Mutating an antibody Fv against an archaeal small nuclear ribonucleoprotein

Our target was a small nuclear ribonucleoprotein from Archaea.

Target sequence: MVDKPLDILNRAKGKNITIYLKDGRTITGILIAFDIHLNIGLEDAEIMQDKKKKIVPTMLVRGDNILYVEGIK

Starting heavy (HC) and light (LC) variable domains, each numbered sequentially: VH: QVQLVQSGPEVKKPGASVKVSCKASGYTFTSYAISWVRQAPGQGLEWLGWINNGDGTTNYAQKFQGRVTMTTDTSTSTASMELRSLRSDDTAVYYCARLLKKPDVPRGYKIYYLLAPWGQGTLVTVSS VL: DIQMTQSPVSLSASVGDRVTITCRASQSIGKYLNWYQQKPGRAPKLLIYYASSLYTGGPSRFSGRGSETEFSLTISSLQPEDFATYYCQQGYSGSLTFGQGTKLEIK

Co-folded model of the target and the binder:
């Protein structure tokens, strides 16, 4: 049950989420941390770069680049 | 650094059981699965199954269904695999490996699987 | 069960050679194909995933290509440390399967 907007992210901790960026790119990864500005910490984050997938062990995504987040499986 | 460290070698007689353990470090254990793969002497890789560390659900290879049990202890970040009713052809090196389940962003709904890293392996010898 | 068939079973090559190893799936698996390298007495190590993406820390002389049922791994200039056995593995199904392996030996 979600009572507050940030509860959506709290429920998704430890799970793969998909972050949709304002520039149209997407990032997936395990949600490990976030703050009220939607700066998001990911583990084993994946992004497409130069038509190849790239896995980054730890990634911080700045909240001001985020359009929306799809968190739940 | 992500690391999987396995228990030491085992020597067993036919009909016995063996339990191999795998201790994980350097990552969020409960967010992944542990897969088990074996390799008989001079042979290729054979998948036994995996266990989801978060909820304990398992997926066993059909060949080992009924003989294998996989478990985890989240308080110690340890996965274990037990193989029962051992036969001489179960002699192999048994590996644990971290299973990554990645959503395929271009496909949206498809999950794909890969194994990284692997443990150092545990030799299990079954002989009379 | 998705069967993975590698070719050749073994090959010999010299340092500096360009080598290609192939892998065929018994059904279409999209791009969900991984390659592992295993040196004698050592655990396998993930080298390529998603058919063509080099895993973190892998040498750039390794490249993968293919989709659906036909895949290949190419080493552009063979180094002494590349003599090993290579395995493909389908990551399409949660029930994983491996190719039988290709042993690359020094000539």

Every structure and binding outcome here came from computation rather than experiment.

We began with HC D104Y, in CDR-H3, where the aspartate formed a salt bridge with target Lys53. Predicted binding was diminished. The variant had no reliable pose, probably because a neutral tyrosine could not replace the charge pairing.

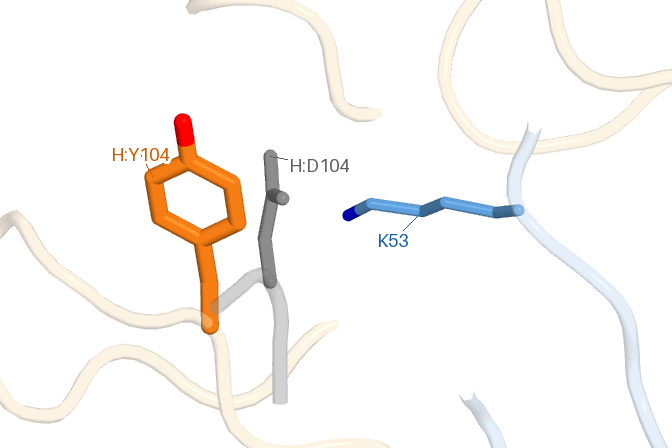
HC D104Y beside target Lys53, with the old side chain gray, the new one orange and the target blue. Here and below, any dashes link polar atoms that lie close in one sampled model; the description keeps to bonds found in a majority of the models.

HC K101Q changed a CDR-H3 lysine whose backbone hydrogen-bonded to target Asn16. Swapped into the parent, it boosted predicted binding, and this variant became the new parent. The backbone bond remained, so the contacts did not explain the gain. Shedding a positive charge near a lysine-rich target may have helped.

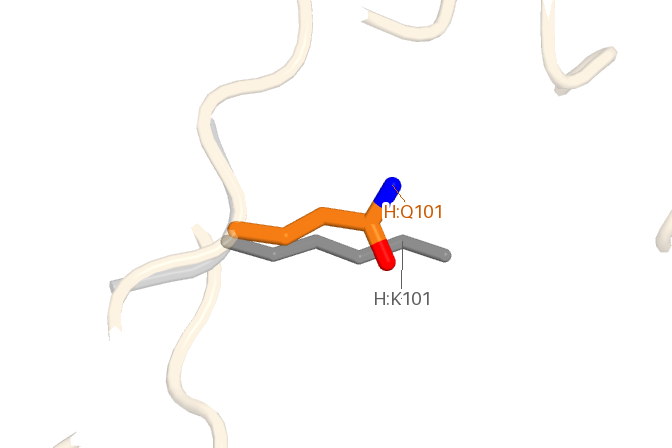
HC K101Q, with no target residue near enough to be drawn.

HC S31Y took us to CDR-H1, where the serine hydrogen-bonded to the backbone of target Gly14 and rested against Ile30. In the model, this variant underperformed the parent. Tyrosine packed against target Gly14, Ile30 and Ile32 but lost the hydrogen bond. Broader contact apparently could not make up for a small, well-placed hydroxyl.

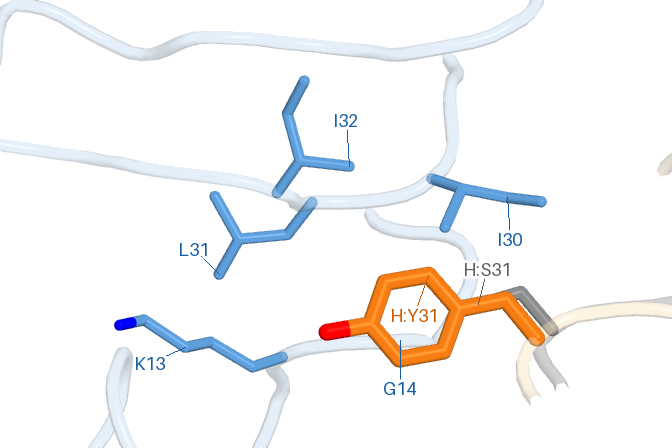
HC S31Y with target Lys13, Gly14, Ile30, Leu31 and Ile32.

HC S31I replaced that same serine with a branched hydrocarbon. The predicted hold on the target loosened sharply, and no dependable pose emerged. Both replacements added bulk and removed the serine hydroxyl, suggesting that this spot suited a small polar residue despite the target isoleucines nearby.

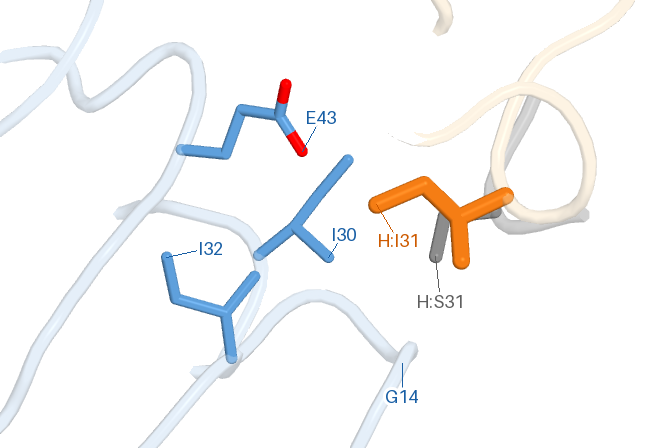
HC S31I with target Gly14, Ile30, Ile32 and Glu43.

HC Y112A shortened a CDR-H3 tyrosine that hydrogen-bonded to target Glu46 and lay against Lys53. Computed binding suffered badly. The complex could not be modelled with confidence, presumably because a methyl group offered neither the ring's surface nor the hydroxyl's reach.

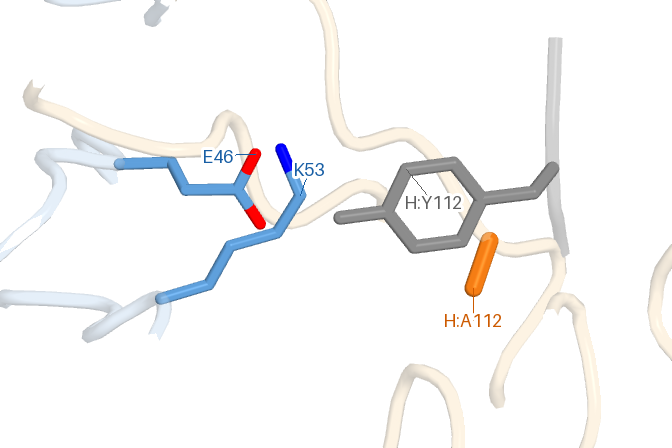
HC Y112A laid onto the parent's pose, with target Glu46 and Lys53.

Next we examined LC Y49R. This framework tyrosine packed against target Lys53 and Ile55 and hydrogen-bonded to the backbone of both. Predicted binding was greatly diminished, with no trustworthy pose. A flexible, charged side chain was probably a poor substitute for a flat ring against those residues' hydrocarbon portions.

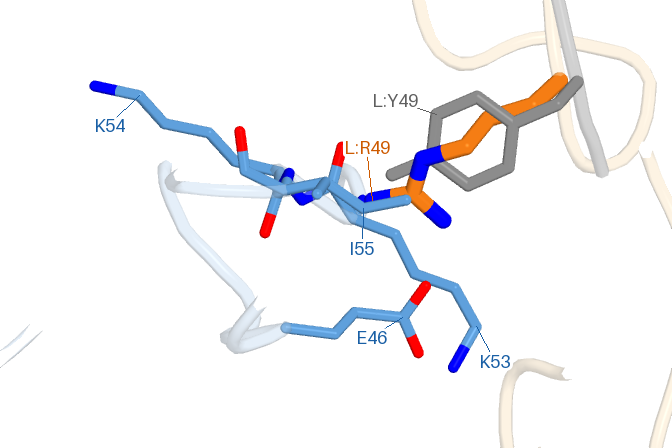
LC Y49R laid onto the parent's pose, with target Glu46, Lys53, Lys54 and Ile55.

HC Y27K altered a CDR-H1 tyrosine that only grazed target Glu43. Introduced into the parent, it severely impaired modelled binding. The pose became uncertain, even though lysine might have paired with the glutamate. So slight an original contact could hardly explain the loss.

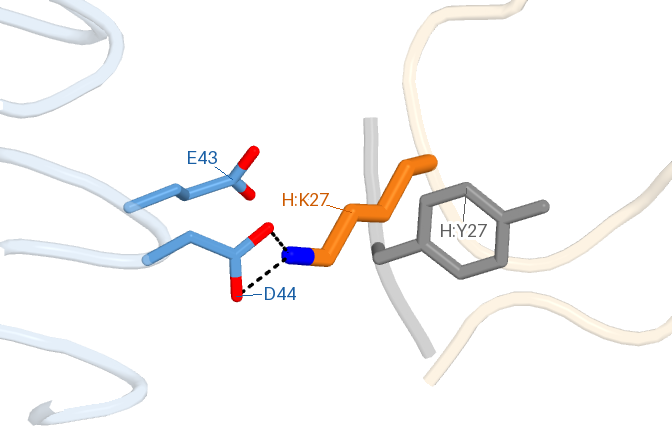
HC Y27K with target Glu43 and Asp44.

LC Y49N put a short amide in place of the tyrosine lying on target Lys53 and Ile55. This variant was predicted to underperform the parent. Asparagine merely brushed target Glu46, Lys53 and Ile55. HC Tyr112 gained packing against target Glu46, and LC Tyr55 against target Ile55, but these apparently did not compensate for the missing ring.

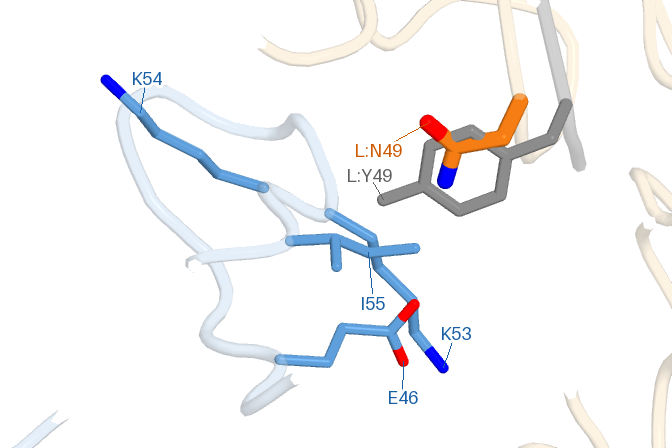
LC Y49N with target Glu46, Lys53, Lys54 and Ile55.

HC Y27E brought a negative charge to the position skimming target Glu43. The computed hold loosened greatly, leaving no credible pose. Since both charges had fared badly, repulsion alone was an unlikely explanation. The tyrosine may instead have supported the shape of CDR-H1, whose HC Thr28 and Tyr32 hydrogen-bonded to target Glu43.

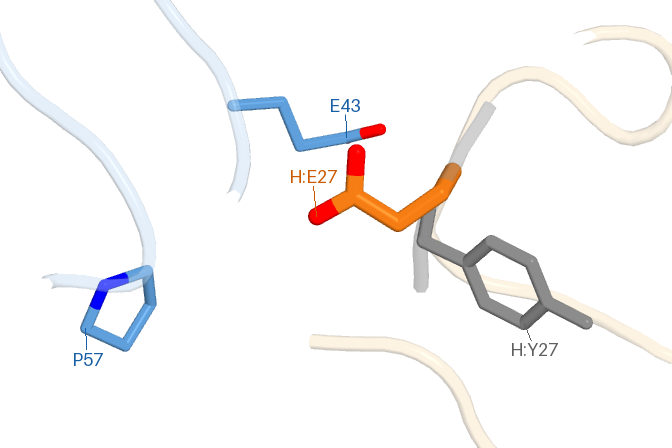
HC Y27E laid onto the parent's pose, with target Glu43 and Pro57.

LC Y55G removed a CDR-L2 side chain that lightly touched target Ile55. Predicted binding suffered, and the variant's placement was unreliable. Glycine may have made the loop more mobile while removing a surface that could cover the isoleucine.

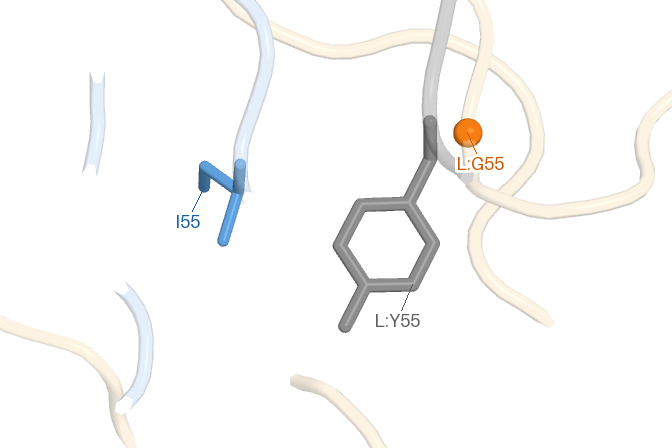
LC Y55G with target Ile55.

We then examined LC Y49F, which removed only the hydroxyl from the tyrosine that packed against and hydrogen-bonded to target Lys53 and Ile55. Predicted binding was enhanced, and this variant, carrying HC K101Q too, became the parent. Phenylalanine kept both packing contacts without the hydrogen bonds. The ring therefore seemed to be what mattered, and the hydroxyl's bonds may not have repaid the cost of taking it out of water.

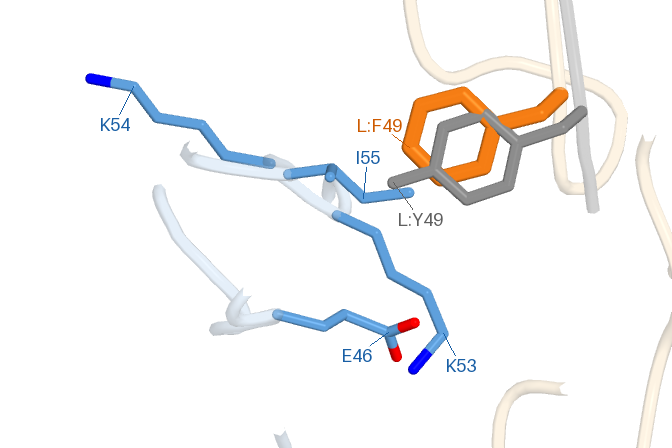
LC Y49F with target Glu46, Lys53, Lys54 and Ile55.

HC Y112H tried a smaller ring where tyrosine bonded to target Glu46 and packed against Lys53. Placed in the parent, it heavily impaired computed binding, and no convincing pose was found. Together with the alanine variant, this suggested that tyrosine's full size was needed to reach both partners.

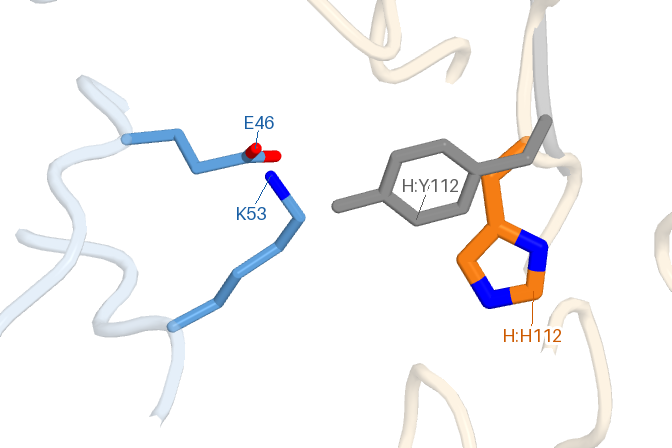
HC Y112H laid onto the parent's pose, with target Glu46 and Lys53.

HC K102L changed a CDR-H3 lysine that hydrogen-bonded to the backbone of target Asp44 and lay along Glu46. In the prediction, the variant fell far short of the parent and lacked a reliable pose. Leucine had no side-chain donor and no positive charge, which probably made it a poor match for this acidic patch.

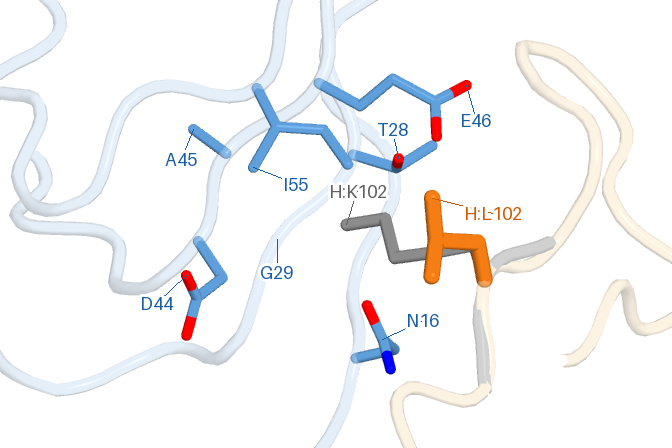
HC K102L laid onto the parent's pose, with target residues including Asp44, Ala45 and Glu46.

LC F49E replaced the phenylalanine now resting on target Lys53 and Ile55. The modelled hold loosened drastically, and the pose was again uncertain. Any attraction to the lysine seemingly could not replace the ring, since positive, negative and neutral polar substitutes had all lost ground here.

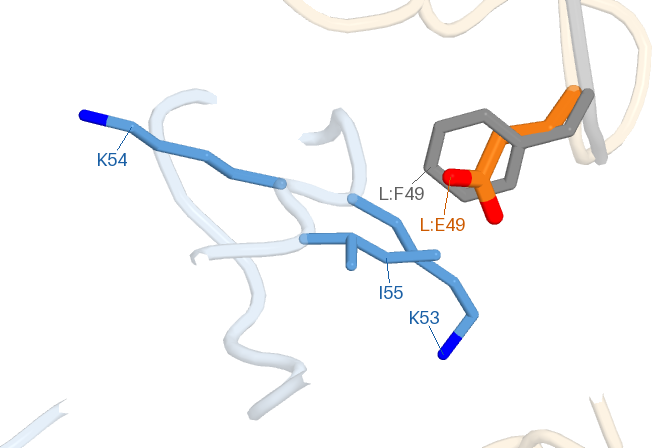
LC F49E laid onto the parent's pose, with target Lys53, Lys54 and Ile55.

LC S52D changed a CDR-L2 serine in glancing contact with target Lys52. Predicted binding improved, and the mutation joined the parent. Aspartate still only grazed the lysine, while LC Tyr55 gained packing against target Ile55. No salt bridge appeared, so the benefit may have come from longer-range attraction to the target's run of lysines, or from a small shift of the loop.

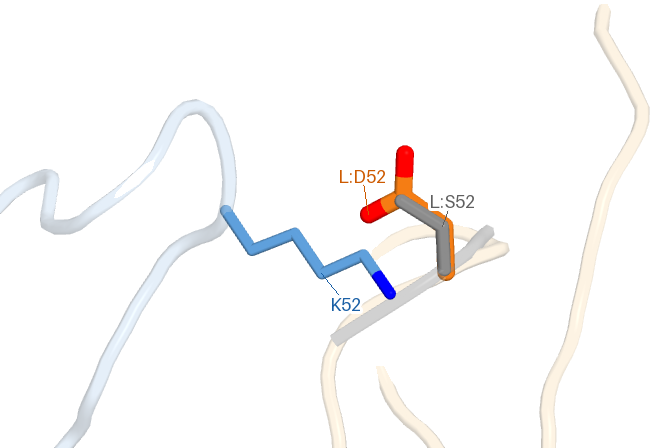
LC S52D with target Lys52.

We also examined HC T57N, at a CDR-H2 threonine with no lasting target contact. Computed binding was essentially unaffected, and we kept the parent. Asparagine made no steady contact either, as befitted a position outside the interface.

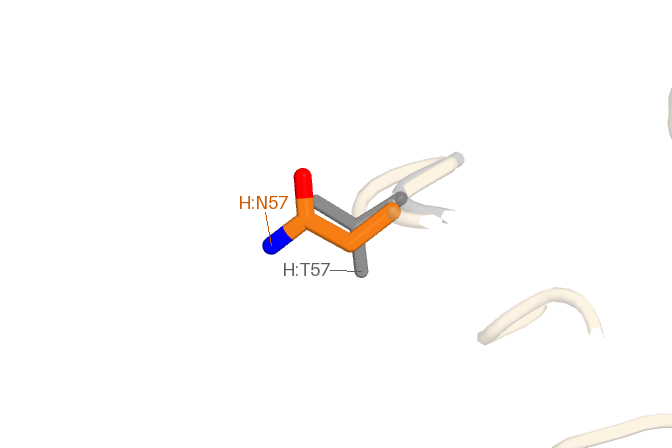
HC T57N, with no target residue within drawing range.

LC S53A removed the hydroxyl from a CDR-L2 serine that packed against target Lys53 and hydrogen-bonded to its backbone. It did not appreciably alter predicted binding, so the serine stayed. Alanine kept the packing and lost the bond, which suggested that this bond contributed little.

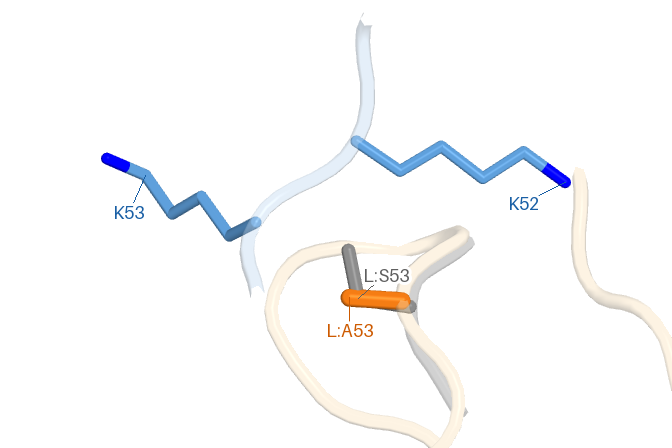
LC S53A with target Lys52 and Lys53.

The best design overall carried HC K101Q, LC Y49F and LC S52D. Its predicted binding was far better than that of the starting design, although its modelled interface was only moderately certain.

Final sequences: VH: QVQLVQSGPEVKKPGASVKVSCKASGYTFTSYAISWVRQAPGQGLEWLGWINNGDGTTNYAQKFQGRVTMTTDTSTSTASMELRSLRSDDTAVYYCARLLQKPDVPRGYKIYYLLAPWGQGTLVTVSS VL: DIQMTQSPVSLSASVGDRVTITCRASQSIGKYLNWYQQKPGRAPKLLIFYADSLYTGGPSRFSGRGSETEFSLTISSLQPEDFATYYCQQGYSGSLTFGQGTKLEIK

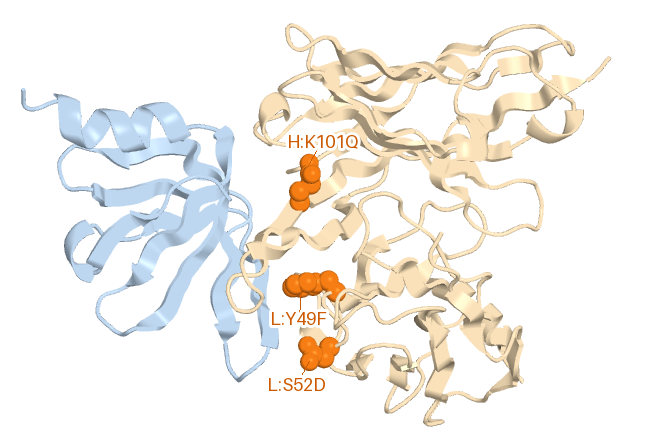
The final complex, with the target pale blue, the binder pale orange and the side chains that differ from the start as orange spheres.

So what did this target want? Around its Lys53 and Ile55, the predictions favored aromatic surfaces: phenylalanine at LC 49, and tyrosine at LC 55 and at HC 112, which also reached target Glu46. They favored complementary charges too, with HC Asp104 paired to target Lys53, LC Asp52 near target Lys52, and HC Lys102 beside target Asp44 and Glu46. Neutral glutamine was preferred to lysine at HC 101, and a small hydrogen-bonding serine suited HC 31, against the backbone of target Gly14.

Other contacts in the final model went untested. HC Thr28, Tyr32, Arg98 and Leu100 gathered around target Glu43 and Asp44. HC Tyr109 packed against target Thr18 and Lys73 and hydrogen-bonded to Tyr20 and Glu70, contacts that could not be traced to any one mutation.

The predictions argued against bulk at HC 31, hydrophobic replacements for the charges at HC 102 and 104, and trading the tested tyrosines for small or charged residues, even at HC 27, which hardly met the target. Hydrogen bonds had to be judged individually: those from LC 49 and LC 53 appeared dispensable, provided the packing remained.